Designing a nanobody against a bacterial DUF1579 protein

The target is a bacterial DUF1579 domain-containing protein, or possibly one domain of it. Its site consists mostly of strands, with adjoining loops. The binder is a 122-residue nanobody.

Target sequence: MITLLFTTSLVQASQTPACNTEQHRAFDFWLGNWQVFKADGSLAGSNRISLAQNGCVLTEQYRTPGGFNGQSLNMFDSNRGLWHQTWVDNSGSLLLLEGNIVDNDMLLSGAITTAEGEVQQQRIRWTPNQDGSIRQHWQAQMADGNWVTLFDGLYKKVADHNKEGN

Starting nanobody: QVQLVESGGGLVQAGGSLRLSCAASGLTLDRYANGWFRQAPGKEREFVAAIDRDGSTDYADSVKGRFTISRDNSKNTQYLQMNSLKPEDTAVYYCAAGRGGPFGGFFWFLYWGQGTQVTVSS

The predicted pose of the binder on its target:
């Protein structure tokens, strides 16, 4: 005797999720648990990048040995066709960045305005390398138009500690 | 109006020492991360040292152990003590103030000095 069961839930499971486009997955190379190294090879901190909100948001949790830490929310704003990051941290900083993939890199930029009205442009480039590492290159623009590197870091994946029974 | 003014640069023989000062007006330095950058001819401006609001410090590898950043809040002044100087340390040195962490993380250097020349002869 073969019983055929049909469930109405299969019809709903086939519907398109809100954030499943190629543009929404463009920053997925950043997902994971990372150690972040400075250009001199010393440890800068650790970073956990996770999907949230049914894949519509990438969250960042950045920590350092010295107690600086921060968070970001990252999303593709389909109405404007741009990626957006909001960064906040325990020093009271706010950074708002927008941009998109350029070739294989994520390139985000934004302006910081001082209390006196001076504007400084910032840009951050994430480059996924062939070996699975990521370069994060962060620059600020000087008044003469030249760029200064504020951070040049290398992300290396770490083993997922949850697989080790913790 | 915010100003950061460097002083203490000059000519020094290799192996010598200099102390740079950066006096601030129009802001209170201990409410910001403070830092030093340098630019040699034909090169990009590079990070040298930072001190955060809690006193935590960070240094470029090329200067670690030789340079010391400090702050005197009563004088609203930051300092860079440079020991065991090398010809490769020859550059214009800029002080800066901003937000962010001291471990080369996300520094927001918003205010910059006009620079002081350091020349290290062999």
């Amino acid at each position: 005797m073969i019983t055929l069961l049909f469930t109405t839930s299969l019809v709903q499971a086939s519907q398109t999720p809100a954030c499943n486009t190629e543009q929404h997955r463009a920053f997925d190379f950043w997902l994971g648990n990372w150690q972040v190294f400075k250009a001199d090879g010393s440890l800068a901190g650790s970073n956990r990048i996770s999907l949230a909100q049914n894949g519509c948001v990438l969250t960042e949790q950045y920590r350092t040995p010295g107690g600086f830490n921060g968070q970001s929310l990252n999303m593709f704003d389909s109405n404007r066709g741009l990626w957006h990051q909001t960064w906040v941290d325990n020093s009271g900083s706010l950074l708002l960045l927008e941009g998109n993939i350029v070739d294989n890199d994520m390139l985000l930029s934004g302006a910081i305005t001082t209390a006196e009205g001076e504007v400084q442009q910032q840009r951050i480039r994430w480059t996924p390398n062939q070996d699975g590492s990521i370069r994060q290159h962060w620059q600020a623009q000087m008044a003469d138009g030249n760029w200064v590197t504020l951070f040049d870091g290398l992300y290396k994946k770490v083993a997922d500690h949850n697989k080790e029974g913790n | 109006q915010v100003q950061l003014v460097e002083s203490g640069g000059g000519l020094v023989q290799a192996g010598g020492s200099l102390r740079l000062s950066c006096a601030a007006s129009g802001l209170t330095l201990d409410r910001y991360a403070n830092g030093w950058f340098r630019q040699a001819p034909g090169k990009e401006r590079e990070f040298v040292a930072a001190i955060d609001r809690d006193g935590s410090t960070d240094y470029a590898d090329s200067v670690k152990g030789r340079f010391t950043i400090s702050r005197d809040n009563s004088k609203n002044t930051q300092y860079l003590q440079m020991n065991s100087l090398k010809p490769e340390d020859t550059a214009v040195y800029y002080c800066a103030a901003g937000r962010g962490g001291p471990f080369g993380g996300f520094f927001w250097f918003l205010y910059w000095g006009q620079g002081t020349q350091v020349t290290v002869s062999s």

Numbering runs sequentially along each chain, without an antibody scheme, and all mutations are in the binder. Every structure and change in binding here is a computed prediction, not an observation. Each candidate is compared with the baseline, the best design so far. Initially that is the starting nanobody, which cannot be placed reliably on the target.

Problem: Is the candidate with Arg99→Thr in CDR3 likely to gain or lose affinity?

Solution: Likely neither; predicted affinity holds. A long, positive side chain becomes short and neutral, but the binding geometry stays uncertain, and the mutation is not kept.

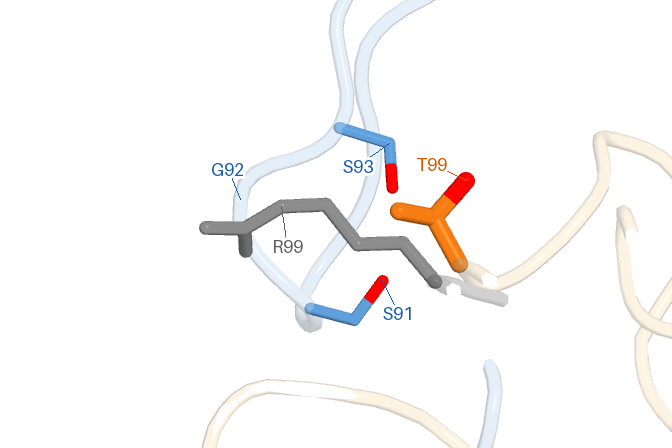
Arg99→Thr is shown with target Ser91, Gly92 and Ser93, with the old side chain gray, the new one orange and target residues blue. The close-ups each come from a single predicted structure, whose polar contacts are dashed; some don't hold up in repeat predictions, and the text doesn't count them.

Problem: Is binding diminished by Arg53→Gly in CDR2 with Tyr111→Trp in CDR3?

Solution: Yes, predicted binding is diminished, and the pair is dropped. One mutation removes a charged side chain and the other enlarges a ring, but no dependable contacts explain the loss.

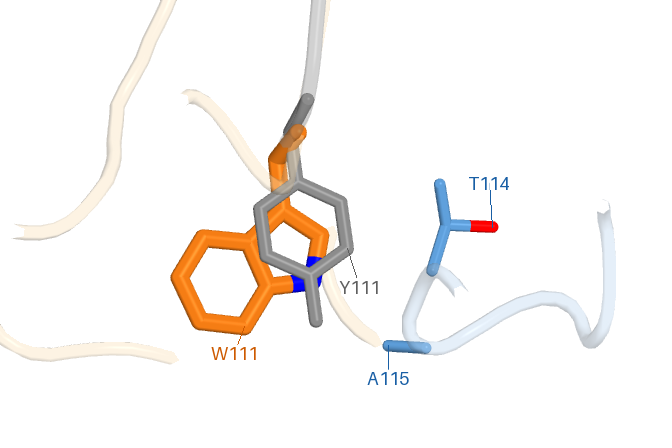
Tyr111→Trp is shown with target Thr114 and Ala115.

Problem: Do Gly105→Ser and Leu110→Phe in CDR3 leave binding unchanged?

Solution: No, modelled binding goes down, so the baseline stands. Both add bulk, but with neither design placed reliably, the cause is unclear.

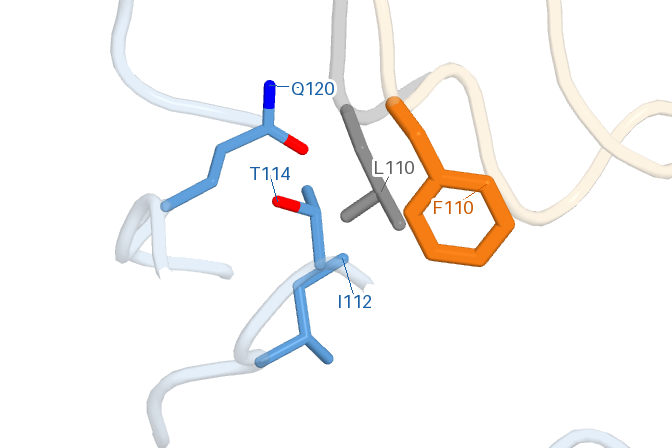
Leu110→Phe is shown with target Ile112, Thr114 and Gln120.

Problem: If Gly100→Ser in CDR3 is the only difference from the baseline, does binding remain the same?

Solution: Yes, it is expected to remain about the same. The small polar side chain does not settle the nanobody's position and is not kept.

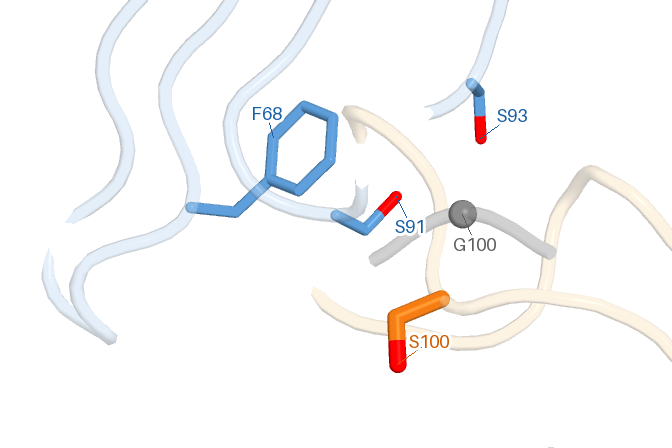
Gly100→Ser is shown with target Phe68, Ser91 and Ser93.

Problem: Is the candidate with Phe107→Glu and Tyr111→Phe in CDR3 likely to gain or lose affinity?

Solution: It is predicted to lose affinity and is set aside. An acid replaces one ring and another ring loses its hydroxyl, but the geometry is too uncertain to blame either.

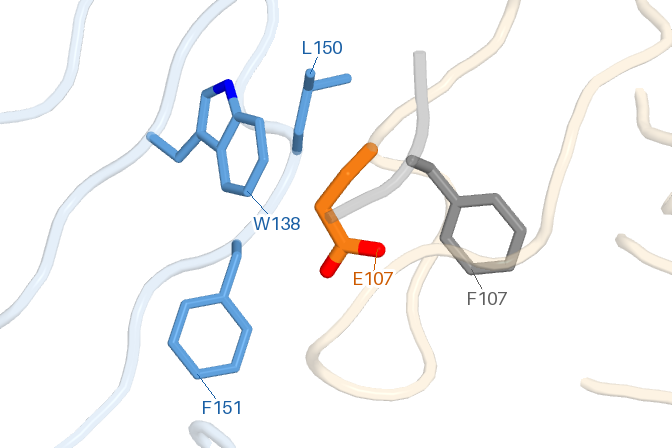
Phe107→Glu is shown with target Trp138, Leu150 and Phe151.

Problem: Is binding diminished by Phe103→Tyr with Leu110→Arg in CDR3?

Solution: Yes, computed binding is diminished, and neither is kept. Both make the loop more polar, though no trustworthy contacts connect that to the result.

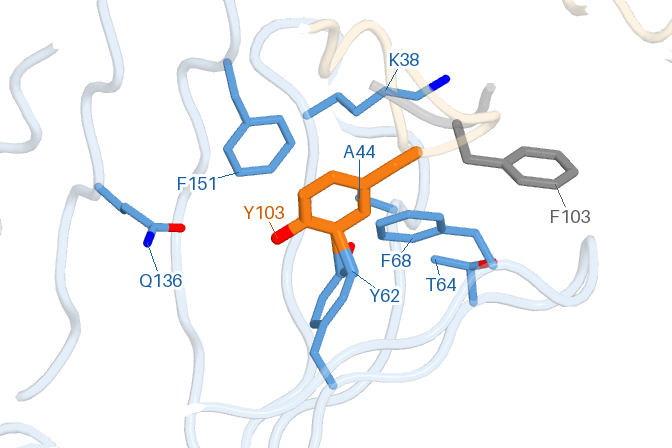
Phe103→Tyr is shown with target residues including Lys38, Tyr62, Thr64 and Phe68.

Problem: Do Arg99→Ser and Phe109→Ile in CDR3 leave binding unchanged?

Solution: Yes, predicted binding is essentially unchanged. Removing a charge and an aromatic ring leaves the placement unresolved, and the starting nanobody remains the baseline.

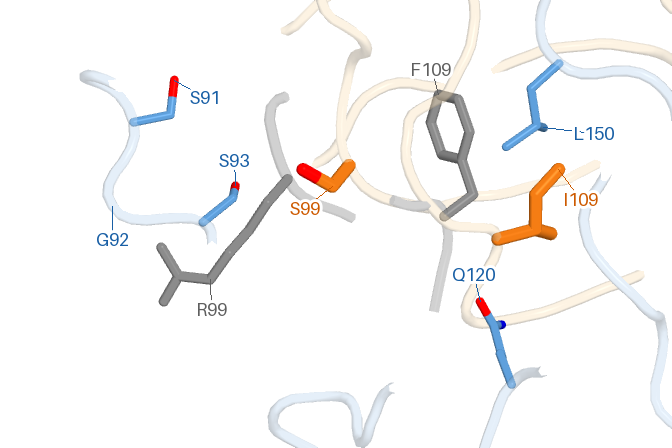
Arg99→Ser and Phe109→Ile are shown with target Ser91, Gly92, Ser93, Gln120 and Leu150.

Problem: If Ser56→Arg in CDR2 is the only difference, does binding remain the same?

Solution: No, it is predicted to increase. The nanobody now takes a credible position, with Arg56 lying against target Gly66 and hydrogen bonding to its backbone. Arginine's length plausibly lets it reach this loop, where glycine leaves the backbone accessible. Arg56 enters the baseline.

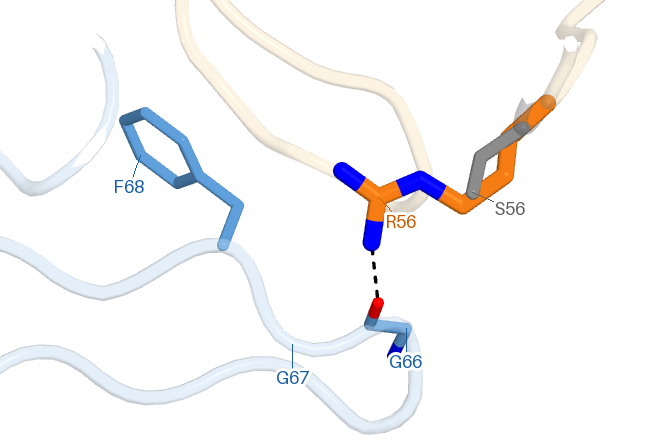
Ser56→Arg is shown with target Gly66, Gly67 and Phe68.

Problem: Is the candidate with Gly101→Asp in CDR3 likely to gain or lose affinity?

Solution: Likely neither; modelled affinity holds. Gly101 only grazes target Phe68, whereas Asp101 rests against it and hydrogen bonds to target Thr64. The cost of stripping water from the acid may cancel that gain. Glycine stays.

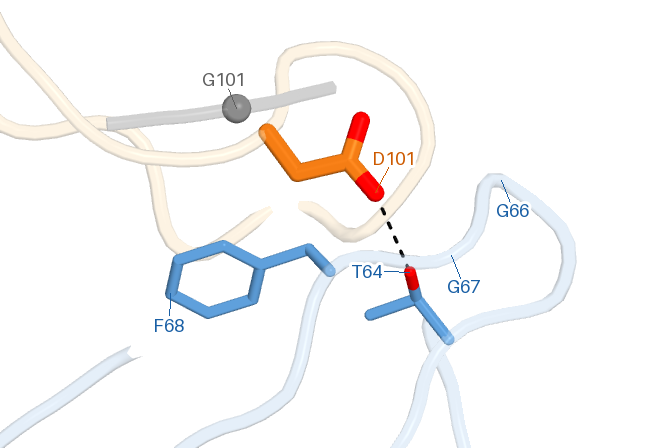
Gly101→Asp is shown with target Thr64, Gly66, Gly67 and Phe68.

Problem: Is binding diminished by Gly104→Ser in CDR3?

Solution: Yes, predicted binding is diminished. The backbone of Gly104 hydrogen bonds to target Tyr62, and with serine the nanobody's placement becomes uncertain again. The loop may need glycine's small size or unusual backbone angles here, and the baseline retains it.

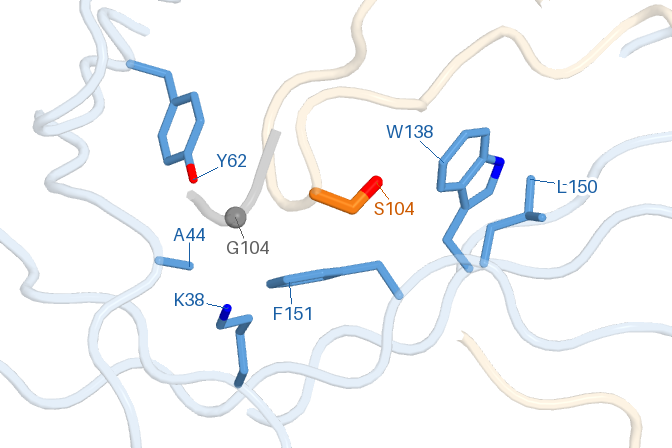
Gly104→Ser is shown with target residues including Tyr62, Trp138 and Phe151.

Problem: Do Arg99→Lys and Trp108→Leu in CDR3 leave binding unchanged?

Solution: No, predicted binding goes up sharply. Lys99 preserves arginine's hydrogen bond to the backbone of target Gly92 and adds contact with target Ser93. Trp108 lies against target Ser93, Leu95 and Gln122, while Leu108 meets target Leu95, Ile112 and Trp138. The smaller leucine may fit this more hydrophobic patch better, but neither mutation is tested alone. Both join the baseline.

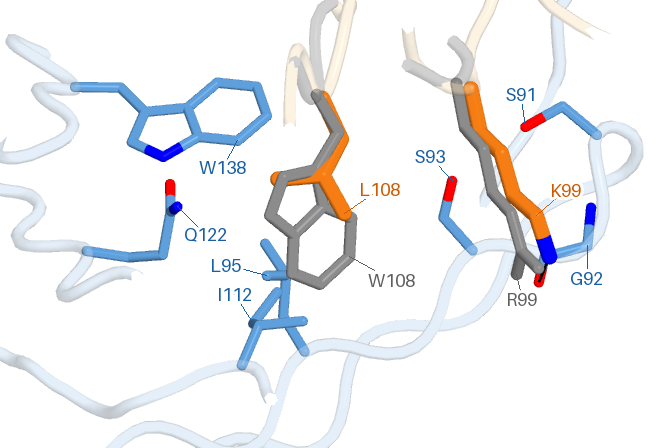
Arg99→Lys and Trp108→Leu are shown with target residues including Gly92, Ser93, Leu95, Ile112 and Trp138.

Problem: If Pro102→Gly and Phe107→Tyr in CDR3 are the only differences, does binding remain the same?

Solution: No, it is expected to increase. Pro102 brushes target Thr64 and Phe68, while Gly102 has no lasting contact. Either ring at 107 only skims target Trp138 and Leu150. However, binder Phe103 newly settles against target Pro65, so the benefit may be indirect, perhaps through a more flexible loop. The pair shares the credit and is carried forward.

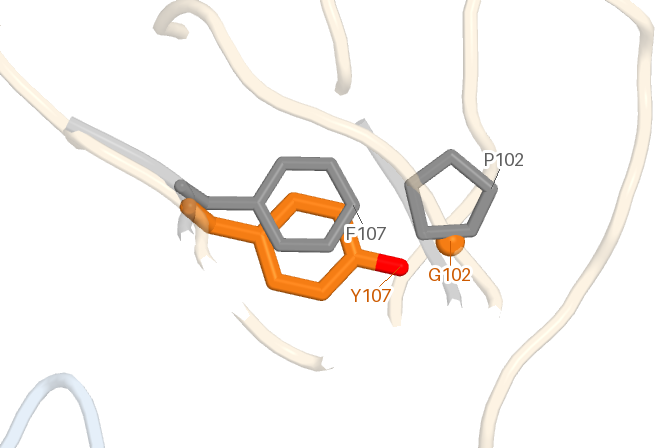
Pro102→Gly and Phe107→Tyr are shown with no target residue near enough to draw.

Problem: Is the candidate with Asp58→Thr in CDR2 likely to gain or lose affinity?

Solution: It is predicted to lose affinity. Asp58 forms a salt bridge with target Lys38, which neutral threonine hardly touches. Binder Leu108 gains contact with target Gln122, but this apparently cannot replace the charge pair. Aspartate stays.

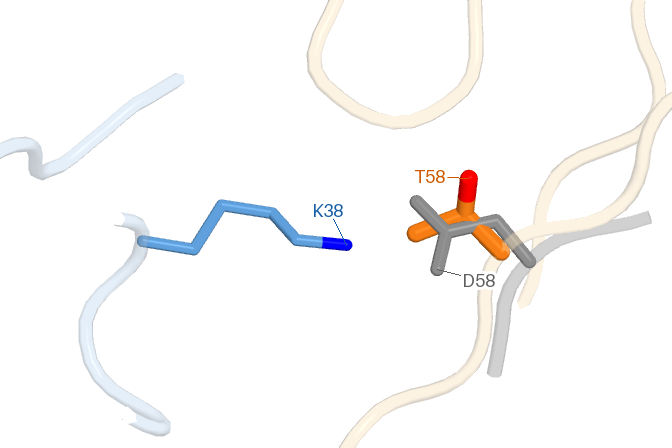
Asp58→Thr is shown with target Lys38.

Problem: Is binding diminished by Phe103→Gly with Phe106→Arg in CDR3?

Solution: No, computed binding is about the same. Position 103 trades contact with target Pro65 for a hydrogen bond from its backbone to target Lys38. Phe106 sits against target Phe68, Trp87 and Trp138, whereas Arg106 meets target Tyr62 and Phe151.

Nearby, the backbone of binder Gly102 gains hydrogen bonds to target Thr64 and Gly66. Binder Lys99 gains one to the backbone of target Ser91 but loses its packing against Gly92, and binder Gly100 loses its bond to Ser91. These exchanges seem to balance, and the baseline stands.

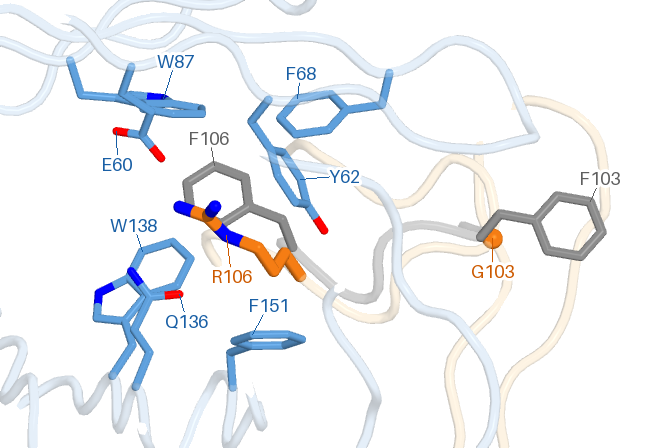
Phe103→Gly and Phe106→Arg are shown with target residues including Tyr62, Phe68, Trp87, Trp138 and Phe151.

Problem: Do Asp30→Ser in CDR1 and Phe106→Arg in CDR3 leave binding unchanged?

Solution: Yes, predicted binding is roughly unchanged. Neither residue at 30 touches the target consistently. Arg106 keeps contact with target Phe68 and exchanges Trp87 and Trp138 for Tyr62 and Phe151, while binder Lys99 loses its packing against target Ser91. Arginine's flat, charged tip can lie against aromatic rings, which may let it stand in for phenylalanine. Neither mutation is kept.

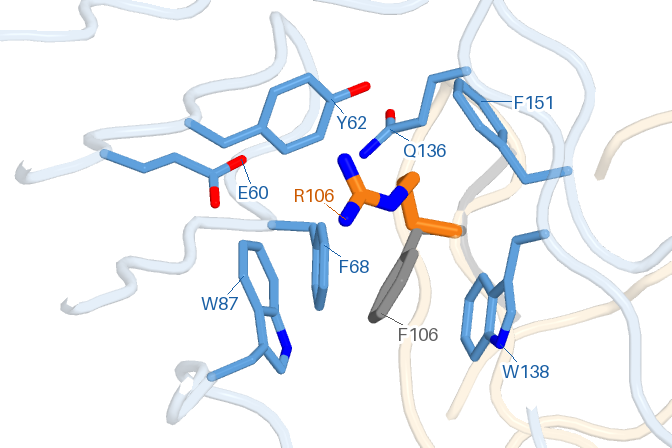
Phe106→Arg is shown with target residues including Tyr62, Phe68, Trp87, Trp138 and Phe151.

The best design carries Ser56→Arg, Arg99→Lys, Pro102→Gly, Phe107→Tyr and Trp108→Leu. It is predicted to bind far better than the start, through a confidently modelled interface.

Final nanobody: QVQLVESGGGLVQAGGSLRLSCAASGLTLDRYANGWFRQAPGKEREFVAAIDRDGRTDYADSVKGRFTISRDNSKNTQYLQMNSLKPEDTAVYYCAAGKGGGFGGFYLFLYWGQGTQVTVSS

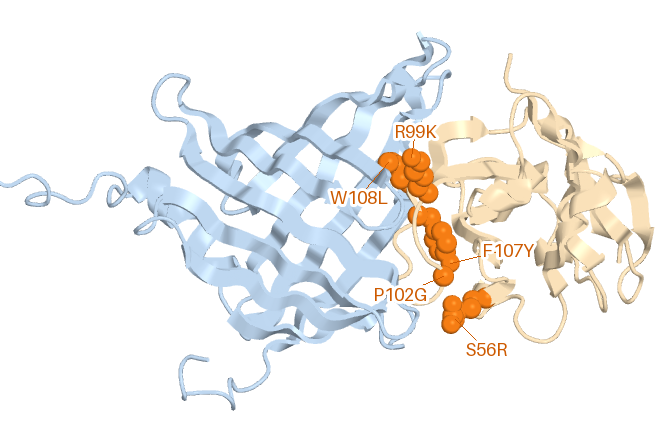
The final complex is shown with the target pale blue, the binder pale orange and side chains that differ from the start as orange spheres.

In CDR2, the predictions favor a long hydrogen bond donor, arginine, at 56 for the backbone of target Gly66, and an acid at 58 for target Lys38. In CDR3, they favor Lys99, which reaches the backbone of target Gly92, together with a compact hydrophobic Leu108 against target Leu95, Ile112 and Trp138. They also favor Gly102 paired with Tyr107. Position 106 faces the target's aromatic rings and suits phenylalanine, though arginine is tolerated in both combinations tried.

The modelled interface extends into the framework, where no mutations are tested. Binder Phe37, Arg45 and Trp112 cover the patch formed by target Met142 and Val148, and binder Lys64 forms a salt bridge with target Asp40, which also has the like charge of binder Asp61 close by.

The predictions argue against putting serine in place of binder Gly104 or removing the charge of Asp58. They also suggest caution at binder Leu110, which meets target Ile112, and binder Tyr111, which touches target Thr114 and hydrogen bonds to Glu116. Every candidate altering either fares worse, although each carries a second mutation and lacks a reliable placement.